# Fitting a helical minibinder to a CHY-type domain-containing protein

This site on a CHY-type domain-containing protein mixes nonpolar side chains with charged residues and exposed backbone. A binder has to cover the greasy parts without burying polar groups that lack a partner. All structures and effects here came from computation, and none from experiment.

Target sequence: MTEKVIATEQIVGDGVCLRGQLVDEATRCSHYYSDVDVIAIKFRCCRTYYPCYKCHEELAGHEIQRWARAELEEAKTPVILCGQCHREWNFMEYAASPEMKCQHCGVQFNPKCSLHYDIYFDI

Starting 67-residue binder: QNHLANLENMTDEDLILYHMVIYIMISGKAAKLYSDKQIKKMLNFMKKKMGIKEYKKFKKIVKKYKQ

In silico complex, binder last:
Amino acid sequence: MTEKVIATEQIVGDGVCLRGQLVDEATRCSHYYSDVDVIAIKFRCCRTYYPCYKCHEELAGHEIQRWARAELEEAKTPVILCGQCHREWNFMEYAASPEMKCQHCGVQFNPKCSLHYDIYFDI
Amino acid sequence: QNHLANLENMTDEDLILYHMVIYIMISGKAAKLYSDKQIKKMLNFMKKKMGIKEYKKFKKIVKKYKQ
């Protein structure tokens, strides 16, 4: 396990763009690189995936704008990227997993992500 | 009181319960997907860890949709 940055941009899966202080190809970053740090979030302000808000603060050059509740519930816009299988999920699909596991590959997402939902989402 | 400090001392189980609470907070109909036992765990978690304001907000949604 390493926090050494290998890239600040990657294309993963079927052409999904990811930005961050990336340390592997599974969406881990220099801030969060545990076995369960396999999630990235699309930021509303730029419509771009980052592993965490700290990566966004360091690279994006603008302030975070949160997704509105209606956007999450109604629009079906993908906002979650699984770092293991690289599939995208809208928030309602992601939230419907009661154990916070990827519904496709079964990888465990970090439960601590729920502490930061108010940074990304207006809920 | 102790609400913010309790957020910092949450177990992984607590955080998964919070994830379920957030789902219900966004889509109240999601409350129907959980057993009464699971709802009770979420209510107890909210009362104990999230404080009275957030607990009452969640309880109101549960009462509206879980009938």

The binder initially docked through its second helix, with Asp12, Leu15 and Ile16 around target Pro111, His19 in the middle, and Tyr23 and Ile26 against target Met92. Each mutant was made from the current lead and compared with it.

## D12V and Y23E

Combining D12V with Y23E made the modelled interaction much weaker. Binder Asp12 had formed a salt bridge with target Lys112, and Tyr23 had covered target Met92, Ala95 and Ala96. No reliable pose remained. Either losing the bridge or putting charge on a nonpolar patch could have been responsible.

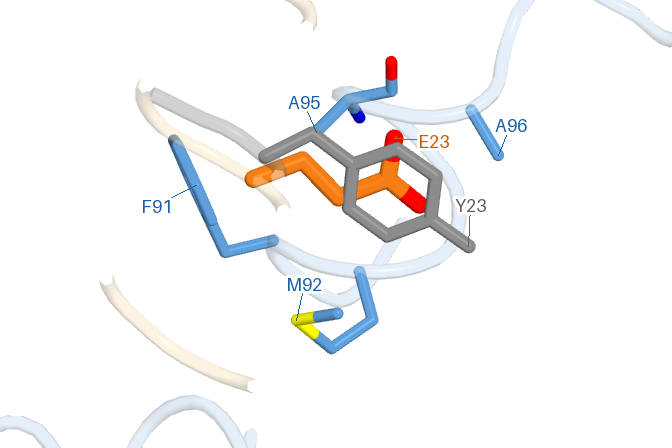
Y23E, with the old side chain gray, the new one orange, and target Phe91, Met92, Ala95 and Ala96 blue. The close-ups each come from a single predicted structure, whose polar contacts are dashed; some don't hold up in repeat predictions, and the text doesn't count them.

## I16W

I16W underperformed badly in silico. The isoleucine had rested on target Pro111, whereas the mutant could not be placed with confidence. An indole was probably too bulky there.

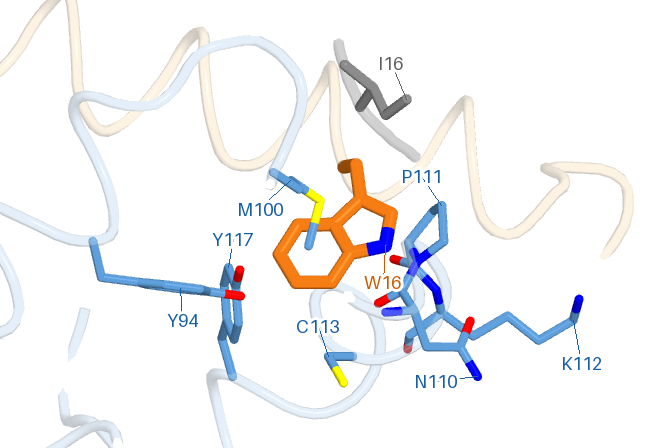
I16W laid onto the earlier pose, near target Met100, Pro111 and Tyr117.

## S27A

S27A was predicted to impair binding severely. This loop serine had only grazed target Glu73 and Met92, yet removing its hydroxyl left the docking uncertain. Such light contacts did not explain the loss.

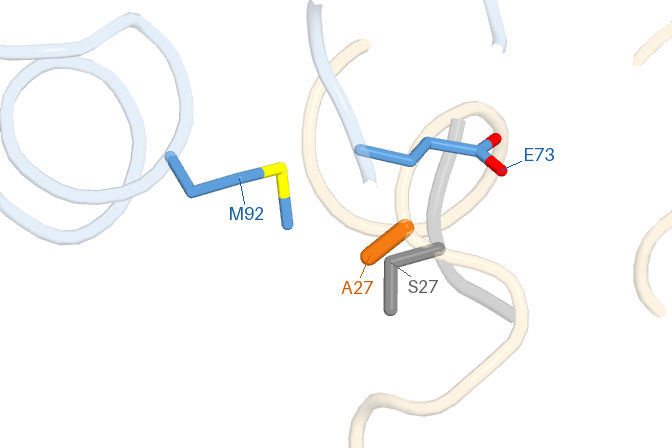
S27A beside target Glu73 and Met92.

## L15H

The predicted effect of L15H was strongly negative. Histidine kept leucine's contacts with target Pro111, Lys112 and Leu115 and added a hydrogen bond to Ser114, but binder Asp12 lost its salt bridge. The new bond may not have repaid the cost of burying a polar ring.

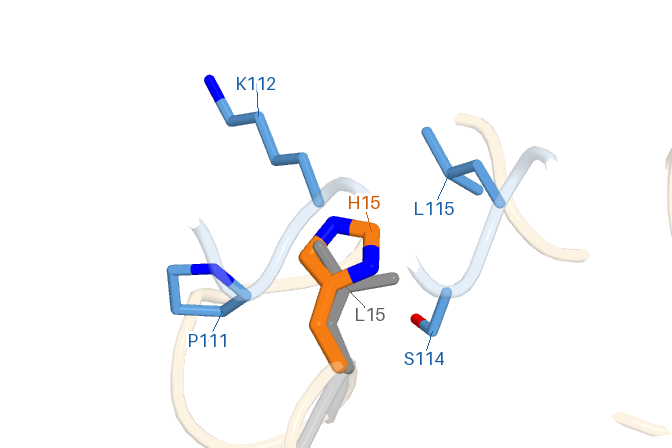
L15H among target Pro111, Lys112, Ser114 and Leu115.

## H19W

H19W was expected to reduce affinity sharply. Histidine had lain against target Tyr94, Ala95 and Met100, hydrogen-bonding to Tyr117 and the backbone of Ala95 and Ser97. Tryptophan gave no dependable pose, plausibly because it is larger and lacks histidine's acceptor nitrogen.

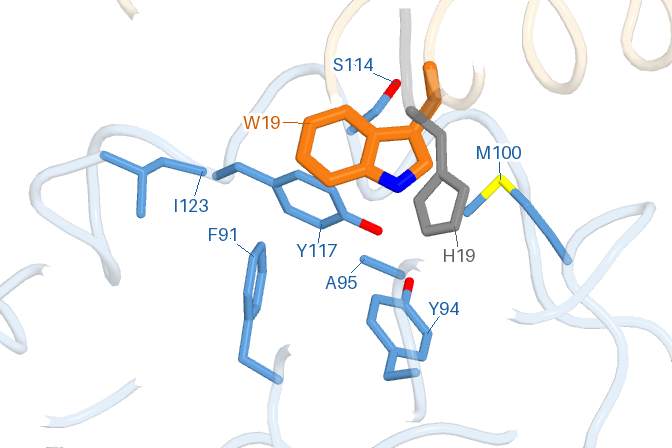
H19W near target Tyr94, Ala95, Met100 and Tyr117.

## L15A and S27F

With L15A and S27F together, the modelled interaction got stronger, and this mutant replaced the starting design as the current lead. Binder Ala15 retained leucine's partners, including the backbone hydrogen bond to target Ser114. Phe27 settled onto target Glu73 and Met92, and binder Met10 reached target Leu115. The ring's extra coverage may have helped, but neither mutation was tested alone.

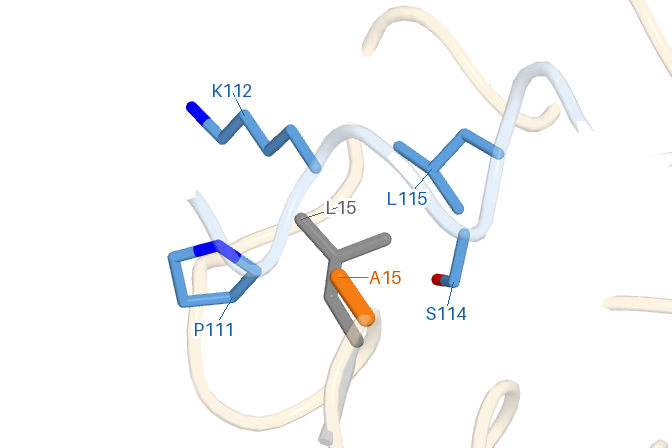
L15A among target Pro111, Lys112, Ser114 and Leu115.

## L7P

L7P left predicted binding essentially unchanged and was not kept. Leucine in the binder's first helix had leaned on target Leu115, which proline only brushed, suggesting that this contact mattered little.

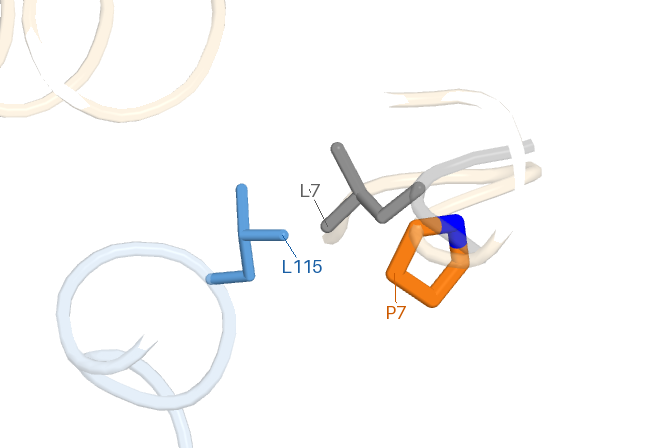
L7P next to target Leu115.

## A15L and Y23F

The mutant carrying A15L and Y23F underperformed by a wide margin in silico. Both positions kept their partners, but binder Met10 left target Leu115, His19 left target Pro98, and Met25 lost its backbone hydrogen bond to target Arg69. The larger leucine may have shifted the helix, although the pairing obscured the cause.

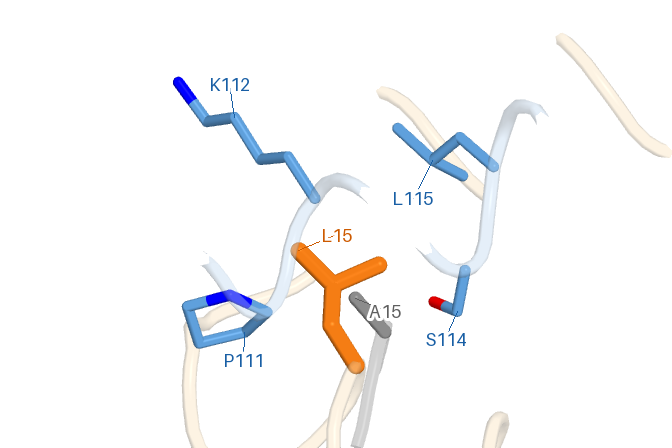
A15L among target Pro111, Lys112, Ser114 and Leu115.

## I26M

I26M was predicted to improve binding and joined the current lead. Methionine kept isoleucine's packing against target Arg69, Phe91 and Ile123, gave up Glu73, and gained a backbone hydrogen bond to Arg69. Binder Phe27 now also reached target Arg69 and Phe91, although contacts with target Ser97 and Pro98 were lost. An unbranched side chain perhaps let this end of the helix seat better.

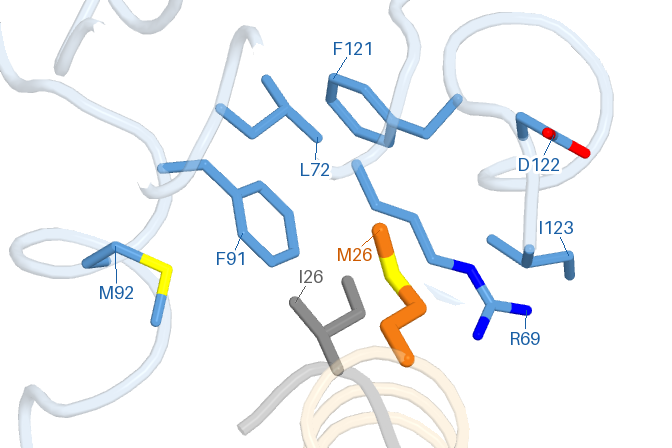
I26M near target Arg69, Phe91 and Ile123.

## L33Y

L33Y had a negative predicted effect. Neither residue at this third-helix position touched the target consistently, so the effect was presumably indirect. Binder Phe27 lost target Arg69 and Glu73, while His19 traded packing against target Tyr117 for contacts with Ser97 and Pro98.

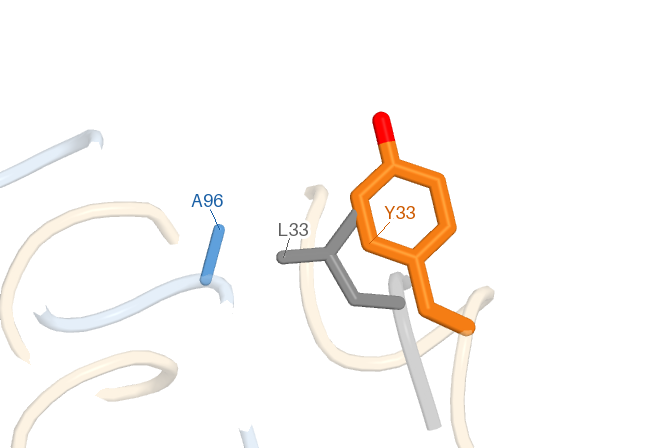
L33Y with target Ala96.

## F27Y

F27Y performed about as well as the current lead in silico and was not adopted. Phenylalanine had contacted target Arg69, Glu73, Phe91 and Met92, whereas tyrosine merely skimmed Met92. Gains elsewhere, including the salt bridge from binder Asp12 to target Lys112, may have compensated.

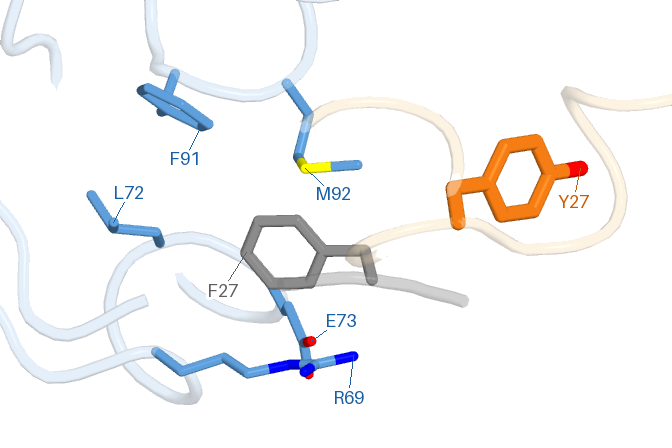
F27Y near target Arg69, Glu73, Phe91 and Met92.

## Y18F and Y23I

Together, Y18F and Y23I were expected to reduce affinity. Binder Phe18 still lay against target Ser114 and Leu115, but Ile23 exchanged target Met92 and Ala96 for Phe91. Binder His19 also lost its packing and hydrogen bond with target Ala95. These changes pointed toward position 23 without isolating it.

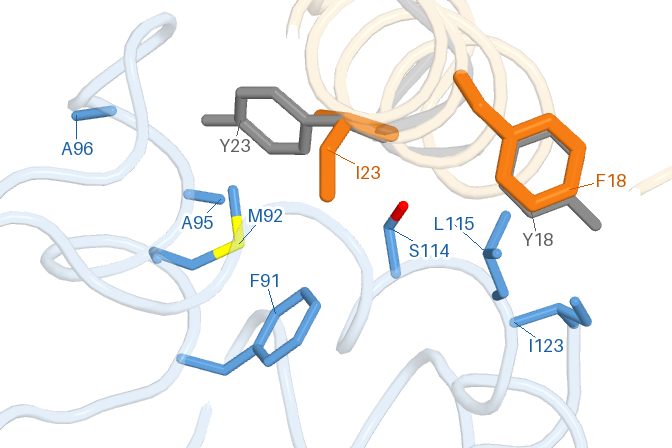
Y23I and Y18F with target Phe91, Met92, Ala95, Ser114 and Leu115.

## M26H

The predicted effect of M26H was neutral, so methionine stayed. Histidine preserved the backbone hydrogen bond to target Arg69 and added a bond to the backbone of Ile123, but stopped packing against Arg69 and Phe91. The polar gain apparently offset the lost packing.

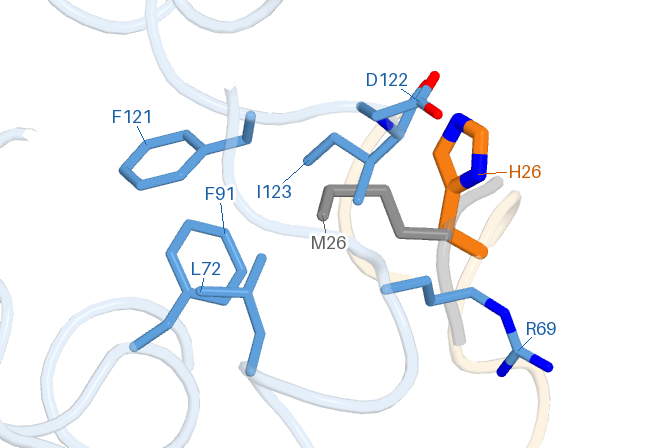
M26H near target Arg69, Phe91 and Ile123.

## Y23F

On its own, Y23F outperformed the current lead in silico and was carried forward. The ring kept target Met92, Ala95 and Ala96 and added Phe91, so shedding the hydroxyl probably suited this nonpolar patch. That made A15L the likelier culprit in the earlier pair, though position 26 had changed in between.

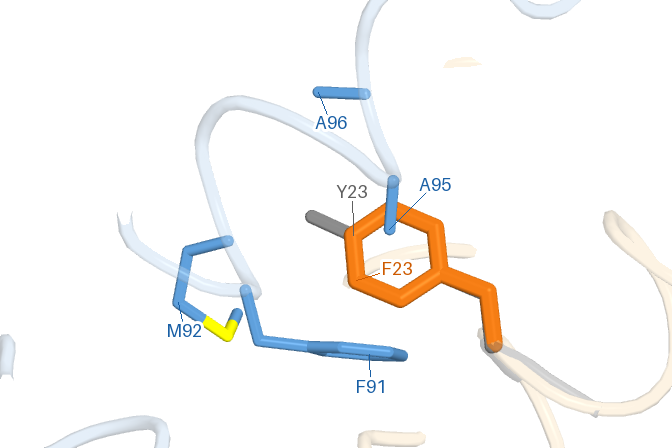
Y23F against target Phe91, Met92, Ala95 and Ala96.

## L7R and F27W

L7R plus F27W weakened the modelled interaction. Binder Arg7 made only glancing contact with target Leu115 and Asp118. Phe27 had spanned target Arg69, Leu72, Glu73, Phe91 and Met92, of which tryptophan retained only Met92. Similar contact losses had been tolerated at both positions, so the cause remained unclear.

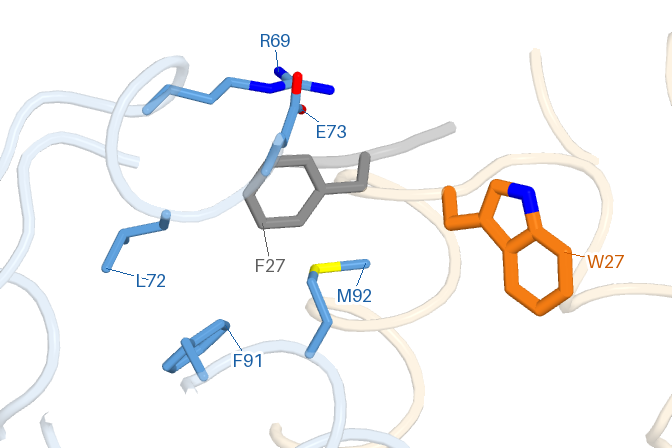
F27W near target Arg69, Leu72, Glu73, Phe91 and Met92.

## F27L

F27L was predicted to impair binding greatly. Phenylalanine's broad contact around target Phe91 and Met92 gave way to an unreliable pose. Ring shape may matter more than greasiness here, although that would not explain why serine had supported docking in the starting design.

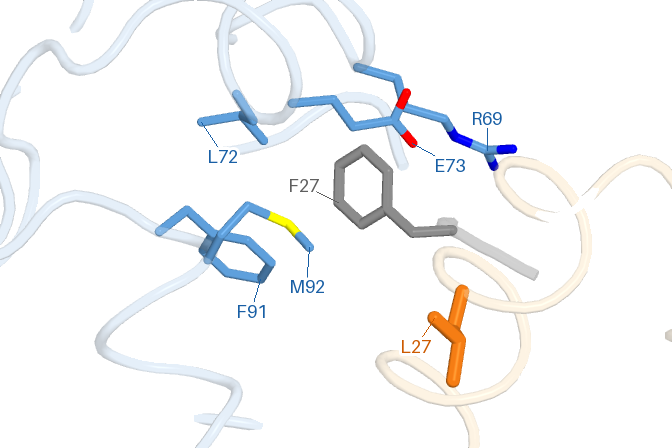
F27L near target Arg69, Leu72, Glu73, Phe91 and Met92.

## F23W

The modelled interaction became far weaker with F23W. Tryptophan held target Ala95 and Ala96 but lost Phe91 and Met92, and binder Phe27 also came off target Phe91. The larger ring probably fitted poorly and disturbed its neighbour.

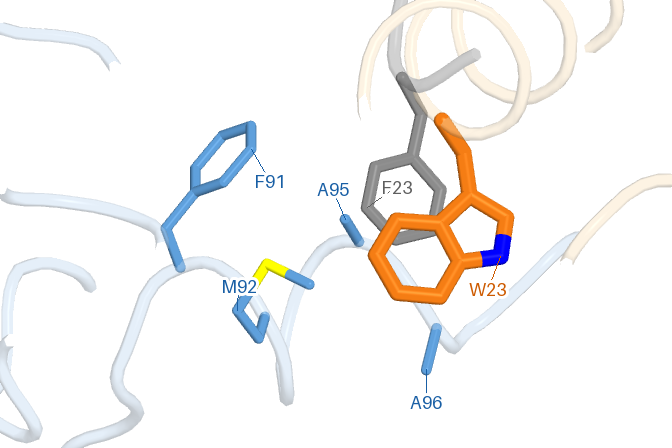
F23W against target Phe91, Met92, Ala95 and Ala96.

## F23M

F23M was expected to reduce affinity substantially. Methionine kept target Phe91 and Ala95 and reached Tyr117, but left Met92 and Ala96. As in the Ile23 mutant, binder His19 lost its hold on target Ala95, suggesting that a ring at position 23 helped position it.

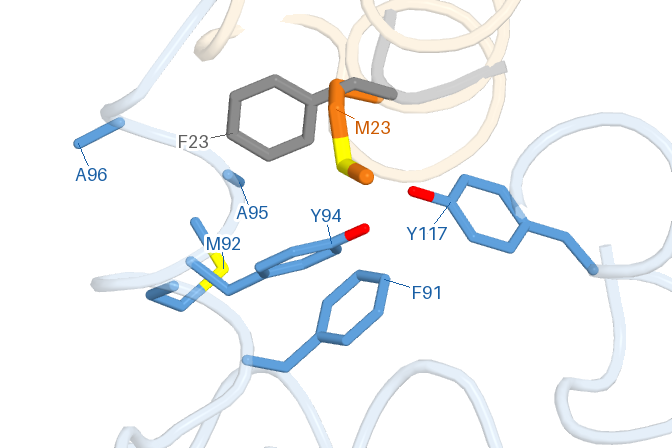
F23M near target Phe91, Ala95 and Tyr117.

## The final design and what this target wants

The best design carried L15A, Y23F, I26M and S27F. It far outperformed the start in silico, with a confidently predicted interface.

Final sequence: QNHLANLENMTDEDAILYHMVIFIMMFGKAAKLYSDKQIKKMLNFMKKKMGIKEYKKFKKIVKKYKQ

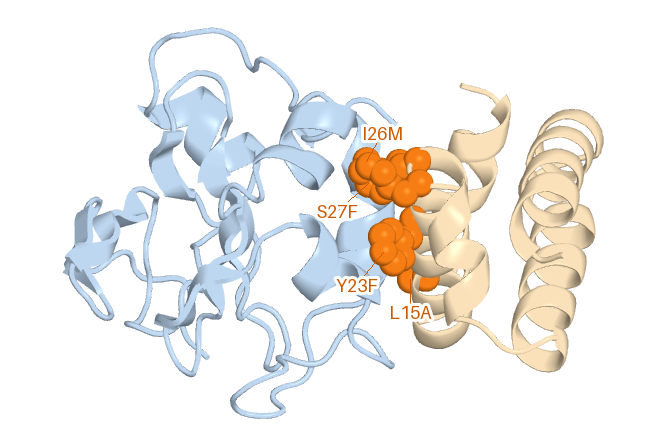
The final complex, with the target pale blue, the binder pale orange and the mutated side chains as orange spheres.

The predictions favored a largely nonpolar helix face around binder His19, which hydrogen-bonded to target Tyr117 and the Ala95 backbone. Near target Pro111, they favored modest side chains, namely binder Ile16 and Ala15, although the latter arrived together with Phe27. Around target Phe91 and Met92, they preferred phenylalanine at binder position 23, methionine or histidine at 26, and phenylalanine or tyrosine at 27.

They disfavored tryptophan at binder positions 16, 19 and 23, histidine at 15, methionine at 23, alanine or leucine at 27, and tyrosine at 33. Neither extra bulk nor an extra hydrogen bond was enough by itself to improve predicted binding, and the fit of the neighbouring residues appeared to matter too.